# Fitting a minibinder to a Streptomycetaceae RAMA domain

A protein surface rich in charged and polar groups is already well served by water, and a binder must compensate for the hydrogen bonds it displaces there. This site on a RAMA domain-containing protein from Streptomycetaceae poses that problem, with arginines, acids and serines lying among a few nonpolar patches. Which side chains should a 64-residue minibinder offer it?

Target sequence: MSEHSITVDAEVFARLQREAKPLVDTPNSVLRRLLAMDEVTVQPGALAKLIASGLLQPGQRLTWRRRNLGQEHRAHITAEGSLRLDDGRICTSPSGACEAATGAKANGWDAWHTDDGTSLSTLRGRA

Starting binder sequence: GPPFSSDPDDMTAEEIVRSARDIAIDLGLPPTKANIREIAKKNAKDQKNPEEAKKAVEEVVAAM

This is the structural model for those sequences.
Amino acid sequence: MSEHSITVDAEVFARLQREAKPLVDTPNSVLRRLLAMDEVTVQPGALAKLIASGLLQPGQRLTWRRRNLGQEHRAHITAEGSLRLDDGRICTSPSGACEAATGAKANGWDAWHTDDGTSLSTLRGRA
Amino acid sequence: GPPFSSDPDDMTAEEIVRSARDIAIDLGLPPTKANIREIAKKNAKDQKNPEEAKKAVEEVVAAM
């Protein structure tokens, strides 16, 4: 008694088949997706709490200067609290962004700064 | 109390170890004593006095 049946025409059925991922979807899972019945929980990035606290904003620029190497790296905060590097890669954490940009296992909380020179670690301590 | 250093080349051993825990968590590694030690030792090599930093880091980790 927990299941129901419906009749669909050929055009509707073909659309369901087109949307289905082979070996993954059932007709029901496709319908749930097309009808947006499951809330998609966006995977929060490490900066999400700082956005919620008003200390950071989506689109805000972060800069990492590596003075010994004469390098400067930039990232922008996504709405989800991740870091988007200039090459388009999205990193869920500040240290992940450092590793993606340079290969180094650097502490991104100390590395990334706002335009006024404030580190992410300082902002985290204010939250 | 003494000020915290924000210079990545001039960190105390406790700062290096605490930073290593942050790095482990950020990279999705379990923040175990072993993982923290490995990251902290690697970062100690970047300090102004690498041999002193490495020895001090080992002492801090051992006390964990």
């Amino acid at each position: 008694m927990s299941e129901h049946s419906i009749t669909v025409d050929a055009e509707v059925f073909a659309r369901l088949q087109r949307e289905a991922k082979p070996l993954v979807d059932t007709p029901n899972s496709v319908l749930r997706r097309l009808l947006a019945m499951d809330e998609v929980t966006v995977q929060p990035g490490a900066l999400a709490k700082l956005i919620a606290s008003g200390l950071l904003q989506p689109g805000q620029r972060l800069t990492w200067r590596r003075r010994n190497l004469g390098q400067e790296h930039r990232a922008h905060i996504t709405a989800e609290g991740s870091l988007r590097l200039d090459d388009g890669r999205i990193c869920t954490s500040p240290s992940g962004a450092c590793e993606a940009a340079t290969g180094a296992k650097a502490n991104g909380w100390d590395a990334w700064h706002t335009d006024d020179g404030t580190s992410l670690s300082t902002l985290r301590g204010r939250a | 109390g003494p000020p915290f250093s924000s210079d990545p080349d001039d960190m105390t051993a406790e700062e290096i170890v605490r930073s290593a825990r942050d790095i482990a968590i950020d990279l999705g590694l379990p923040p175990t004593k072993a993982n923290i030690r490995e990251i902290a030792k690697k970062n100690a090599k970047d300090q102004k006095n690498p041999e002193e930093a490495k020895k001090a880091v080992e002492e801090v980790v051992a006390a964990m």

All structures and binding effects described here are computed, and only experiments could confirm them. Each trial is compared with the parent sequence, meaning the best design up to that point. Target residues are always identified as such, and all other residues belong to the binder.

## The second helix

Q: What does K42S, in the binder's second helix, do to the starting design?

A: The variant is expected to be a much stronger binder. K42 has no steady partner, while S42 just grazes target K105. The binder shifts, so that S5, D7 and P8 engage target S121, R67 and D110 respectively, although D22 and L27 give up contacts. Removing a positive charge near a target lysine may relieve repulsion or crowding. K42S is carried forward.

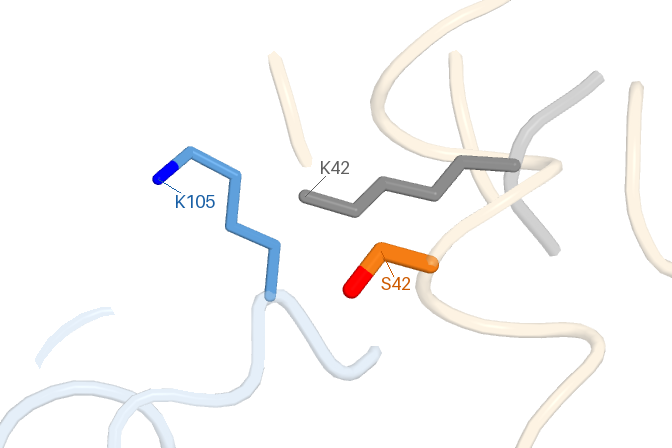
K42S beside target K105, with the old side chain gray, the new one orange and target residues blue. These views use one predicted model apiece and draw its polar contacts as dashes; some don't hold up in repeat predictions, and the text doesn't count them.

Q: One turn along the helix, D46Q replaces an acid with a longer, neutral amide. How does it fare?

A: It is superior by the score. D46 forms a salt bridge with target R66 and a backbone hydrogen bond to target N68. Q46 instead hydrogen-bonds to that arginine and rests against target A104, while D9 takes over the salt bridge. Sharing the arginine this way may outweigh the loss of some other contacts in the N-terminal loop. D46Q joins the parent sequence.

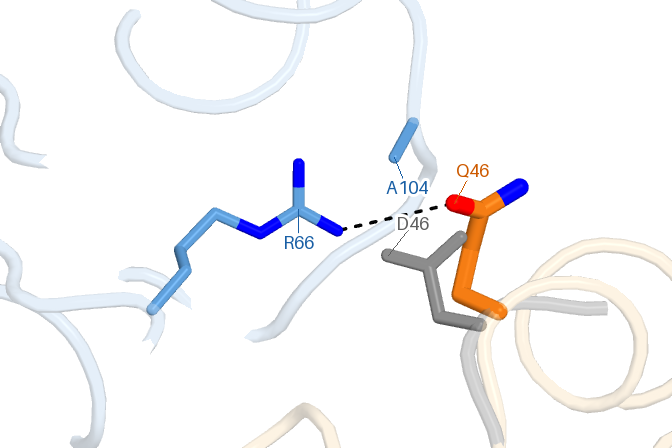
D46Q with target R66 and A104, the old binder laid onto the new pose.

## The first helix

Q: D26N keeps the shape of a first-helix side chain but removes its charge. What follows?

A: A much weaker binder is expected. In the parent sequence, D26 nestles against target S93 and S95, hydrogen-bonding to the backbone and side chain of target S95 and to target W109. These serines lie where a target helix begins, a setting that generally suits a negative charge. The variant cannot be placed reliably on the target, which suggests that an amide is a poor substitute for the carboxylate.

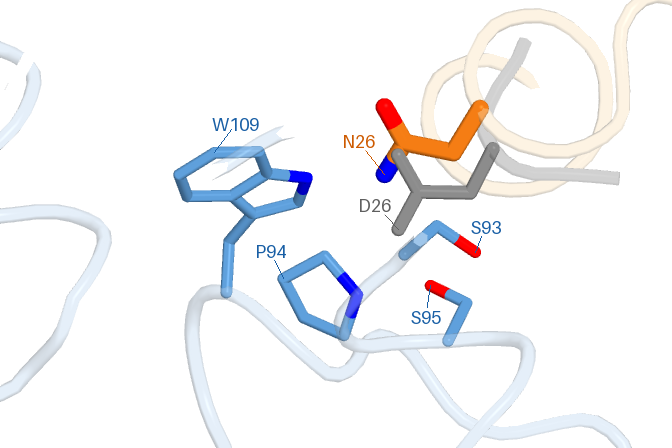
D26N laid onto the parent pose, with target S93, P94, S95 and W109.

Q: How does a small hydroxyl side chain do there, in D26S?

A: This variant is far inferior by the score, and its binding arrangement is uncertain. Serine can form hydrogen bonds, but it probably lacks both the reach and the charge to hold target S95 and W109 as aspartate does.

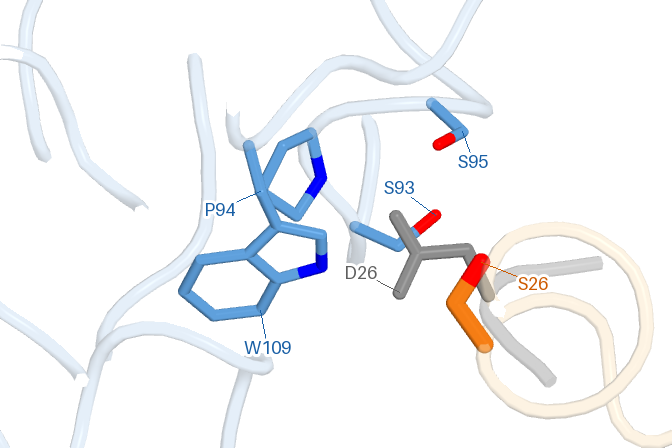
D26S on the parent pose, among target S93, P94, S95 and W109.

Q: S19W puts a large aromatic group earlier in the same helix. What is the effect?

A: The design is expected to bind much more weakly. S19 sits against target N107 and hydrogen-bonds to it. No dependable complex emerges with tryptophan, plausibly because its ring cannot fit where serine approaches so closely.

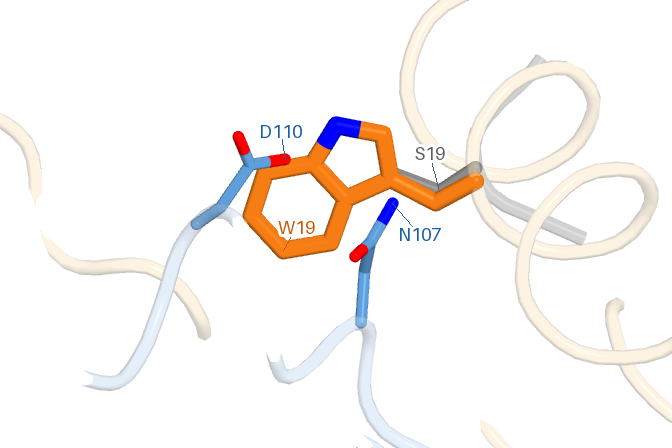
S19W laid onto the parent pose, near target N107 and D110.

## The loop after the second helix, and position 19

Q: What happens when K48N exchanges a loop lysine for asparagine?

A: By the score, the result is far inferior. Both residues only brush target N68, so the local contacts explain little. Elsewhere, D9 loses its salt bridge with target R66 and settles against target N68, hinting at an indirect effect.

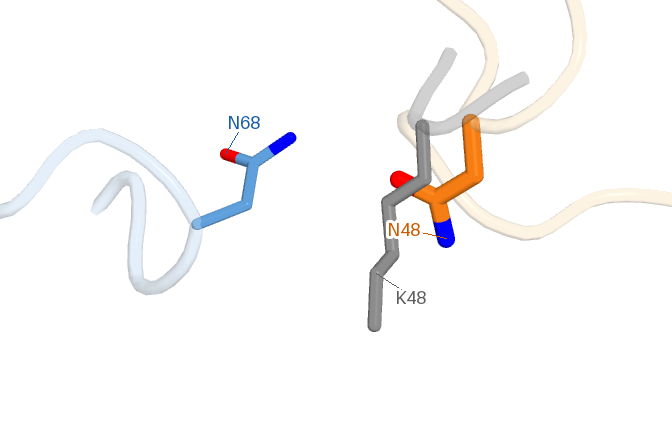
K48N beside target N68.

Q: Back in the first helix, how does the polar mutation S19N compare with the parent sequence?

A: It is expected to give a much weaker binder. N19 keeps the hydrogen bond to target N107 but no longer packs against it. D22 loses its own bond to that residue, and I23 comes away from target S95 and K105. Together with the tryptophan trial, this suggests that extra bulk at position 19 disturbs the seating of the helix.

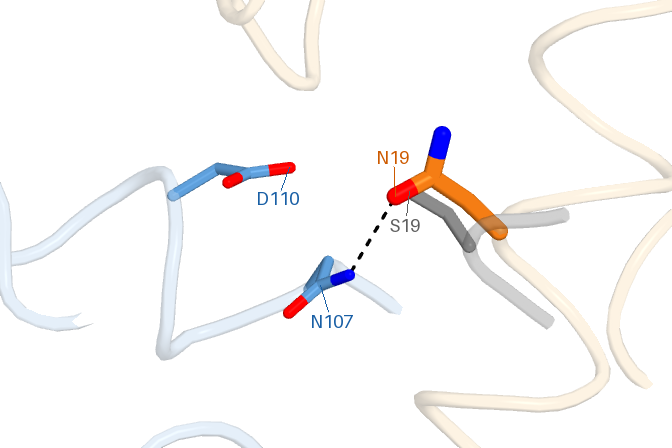
S19N with target N107 and D110.

Q: K48L makes the loop position hydrophobic. Where does that leave the design?

A: It is far inferior by the score. Leucine has the same glancing contact with target N68, but P8 leaves target D110 and A111, and the salt bridge from D9 to target R66 again disappears. Both neutral replacements fare badly, so the positive charge may help organize the nearby acidic loop, though the contacts do not show how.

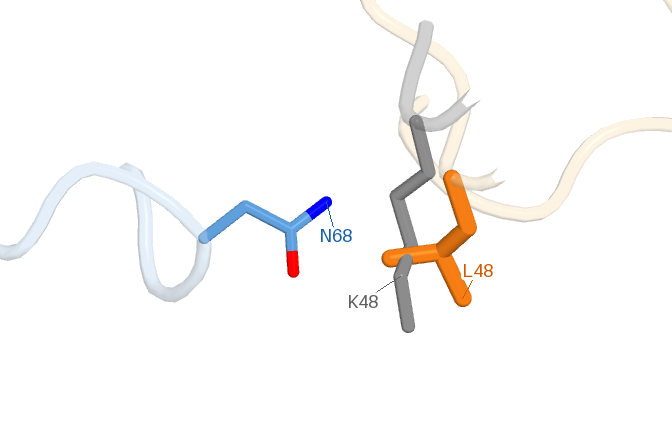
K48L next to target N68.

## The N-terminal loop and the helical faces

Q: What comes of pairing S5R, in the N-terminal loop, with D26N?

A: The pair is expected to make a much weaker binder. It replaces both the serine that hydrogen-bonds to target S119 and the carboxylate at target S95 and W109, and no trustworthy pose results. Since D26N does comparable harm alone, this trial says little about S5R.

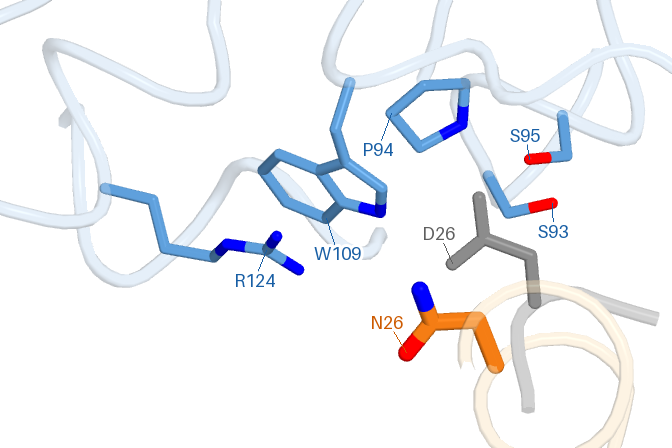
D26N from the double variant, laid onto the parent pose with target S93, P94, S95, W109 and R124.

Q: How do D9T in that loop and Q46M in the second helix perform together?

A: The score places this variant far below the parent sequence. Target R66 loses both its salt bridge with D9 and its hydrogen bond with Q46. T9 finds no lasting partner, and M46 only skims target R66 and N68. The binder moves, bringing F4 onto the target while P8 loses its packing. Stripping polar partners from the arginine is a likely cause, but the two mutations cannot be judged separately.

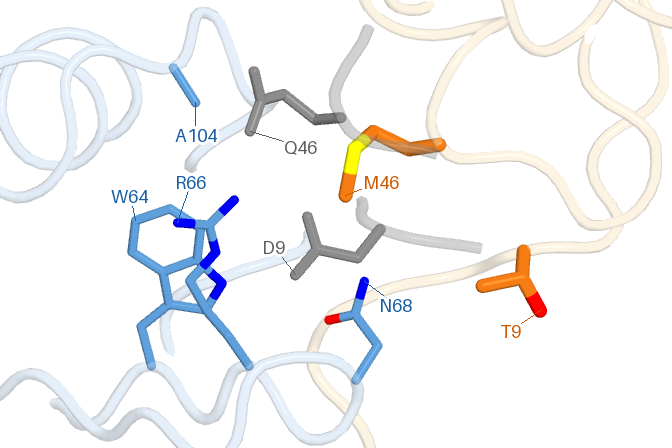
Q46M and D9T with target W64, R66, N68 and A104.

Q: What does an aromatic residue at position 46 do, with Q46Y as the only mutation?

A: Expected binding is much weaker. Tyrosine still lies against target A104, but the hydrogen bond to target R66 is gone and the pose shifts. Packing alone apparently cannot replace a flexible side chain that offers the arginine a well-placed oxygen.

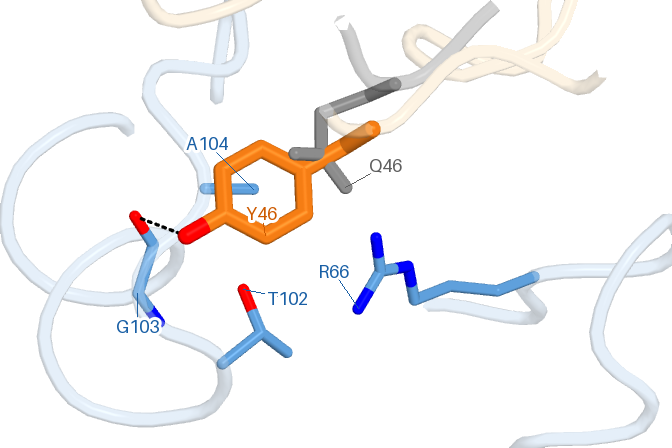
Q46Y with target R66, T102, G103 and A104.

Q: D26H brings an imidazole ring to the first helix. How does it rank?

A: It is far inferior by the score, with no well-defined placement on the target. Histidine is bulkier than aspartate and carries no negative charge, so it probably cannot reproduce the bonds to target S95 and W109.

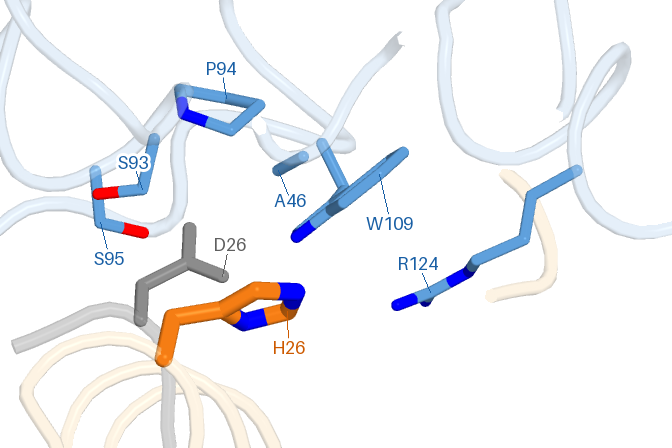
D26H on the parent pose, with target A46, S93, P94, S95, W109 and R124.

Q: What is the outcome of S6M in the loop combined with I23K in the first helix?

A: This combination is expected to be a much weaker binder. S6 hardly reaches target D110, whereas I23 is bedded against target S95, K105, A106 and N107. The variant's pose is unresolved. Burying a positive charge beside a target lysine is the likelier problem, although neither mutation is tested alone.

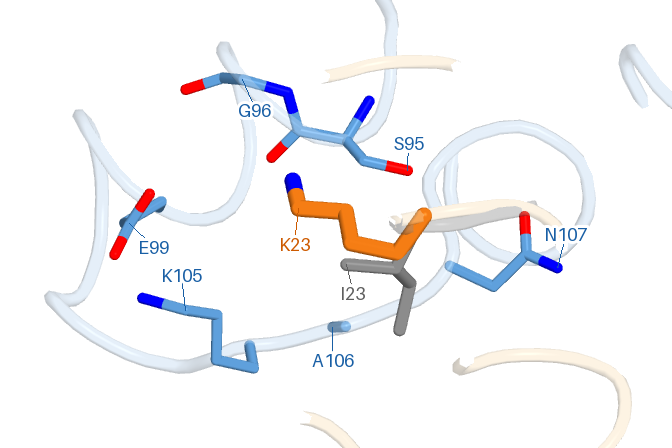
I23K laid onto the parent pose, with target S95, G96, E99, K105, A106 and N107.

Q: What about changing only the loop serine, with S6H?

A: The variant is about level with the parent sequence by the score. Histidine turns a marginal contact with target D110 into fuller packing, without evident benefit. An added contact need not improve a design, and S6 stays.

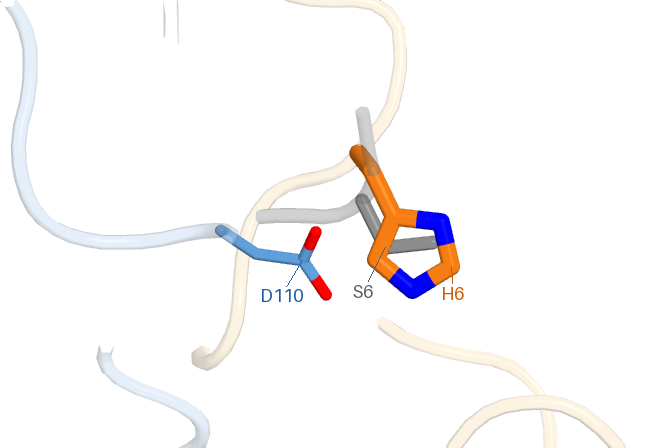
S6H beside target D110.

## Positions 26 and 48

Q: D26E and K48R each enlarge a side chain while preserving its charge. How does the pair compare?

A: It is expected to yield a stronger binder. E26 keeps the hydrogen bonds to target S95 and W109 and reaches target S93 with its side chain, where D26 uses its backbone. R48, like lysine, barely meets target N68. D7 gains a salt bridge with target R67 and D9 bonds to that residue's backbone, while the salt bridges from D9 to target R66 and from D22 to target R124 are lost. This trial alone cannot divide the credit, and both mutations enter the parent sequence.

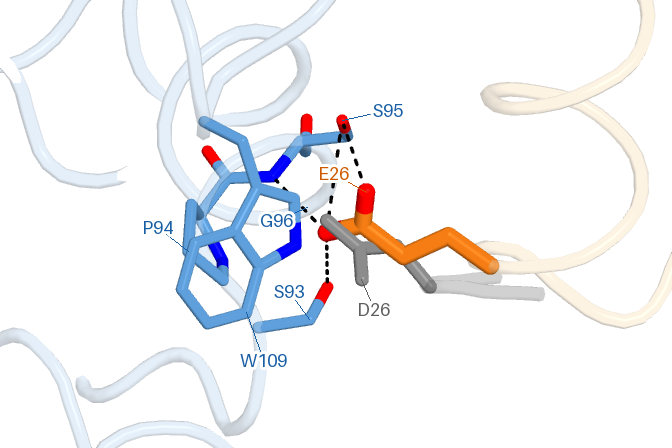
D26E with target S93, P94, S95, G96 and W109.

Q: E26Q keeps the new length but converts the acid to an amide. What results?

A: The design is far inferior by the score and has no reliable bound arrangement. As with the aspartate and asparagine pair, similar shape is not enough. The hydrogen-bond donors of target S93, S95 and W109 seem to need a charged acceptor.

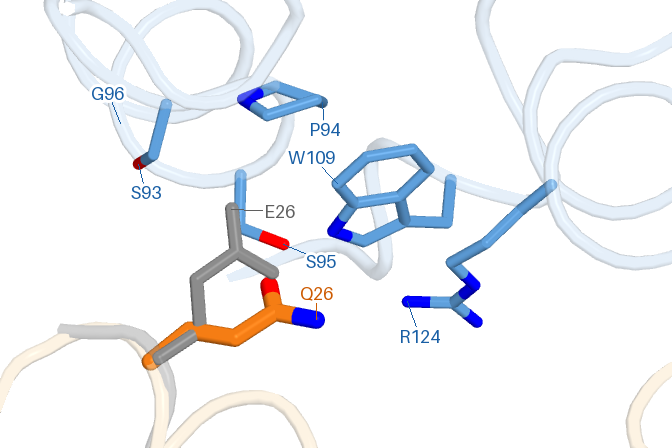
E26Q on the parent pose, with target S93, P94, S95, G96, W109 and R124.

Q: How does E26D fare, restoring aspartate while R48 remains?

A: It is expected to be a much weaker binder. Aspartate still bonds to target S95 and W109, but returns to a backbone bond with target S93. D9 loses its hold on target R67, even as its salt bridge with target R66 returns. With R48 present, then, glutamate is clearly preferred, perhaps because its reach lets helix and loop sit well at once. Nothing here shows that K48R helps by itself.

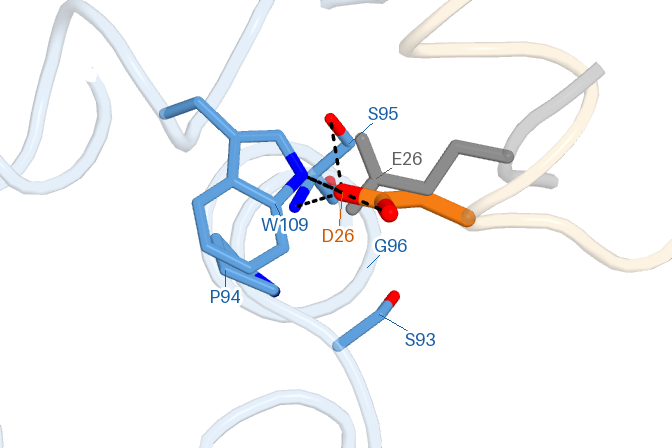
E26D with target S93, P94, S95, G96 and W109.

## The interface as a whole

The best design carries D26E, K42S, D46Q and K48R. Its modelled interface is confident, and it is expected to be a much stronger binder than the starting design.

Its sequence is: GPPFSSDPDDMTAEEIVRSARDIAIELGLPPTKANIREIAKSNAKQQRNPEEAKKAVEEVVAAM

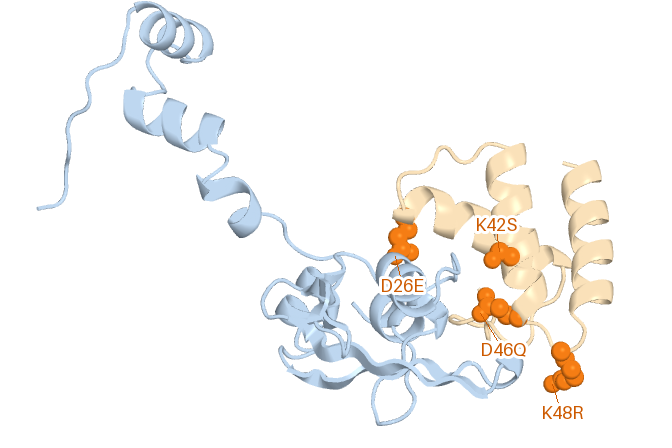
The whole final complex, with the target pale blue, the binder pale orange and side chains that differ from the start as orange spheres.

The predictions favor a carboxylate at binder position 26, facing target S93, S95 and W109, with glutamate preferred when R48 is present. Along the same helix, they favor a small serine at 19 against target N107, and the best design keeps nonpolar I23 and L27 against target K105. On the second helix, serine is preferred to lysine at 42, and glutamine at 46 supplies a hydrogen bond to target R66. In the N-terminal loop, acidic D7 and D9 pair with target R67, P8 lies against target D110 and A111, and position 6 tolerates histidine.

The same predictions argue against an uncharged residue at 26, added bulk at 19, tyrosine at 46 and loss of the positive charge at 48. On the less direct evidence of paired mutations, they also discourage lysine at 23 and removing both polar partners of target R66.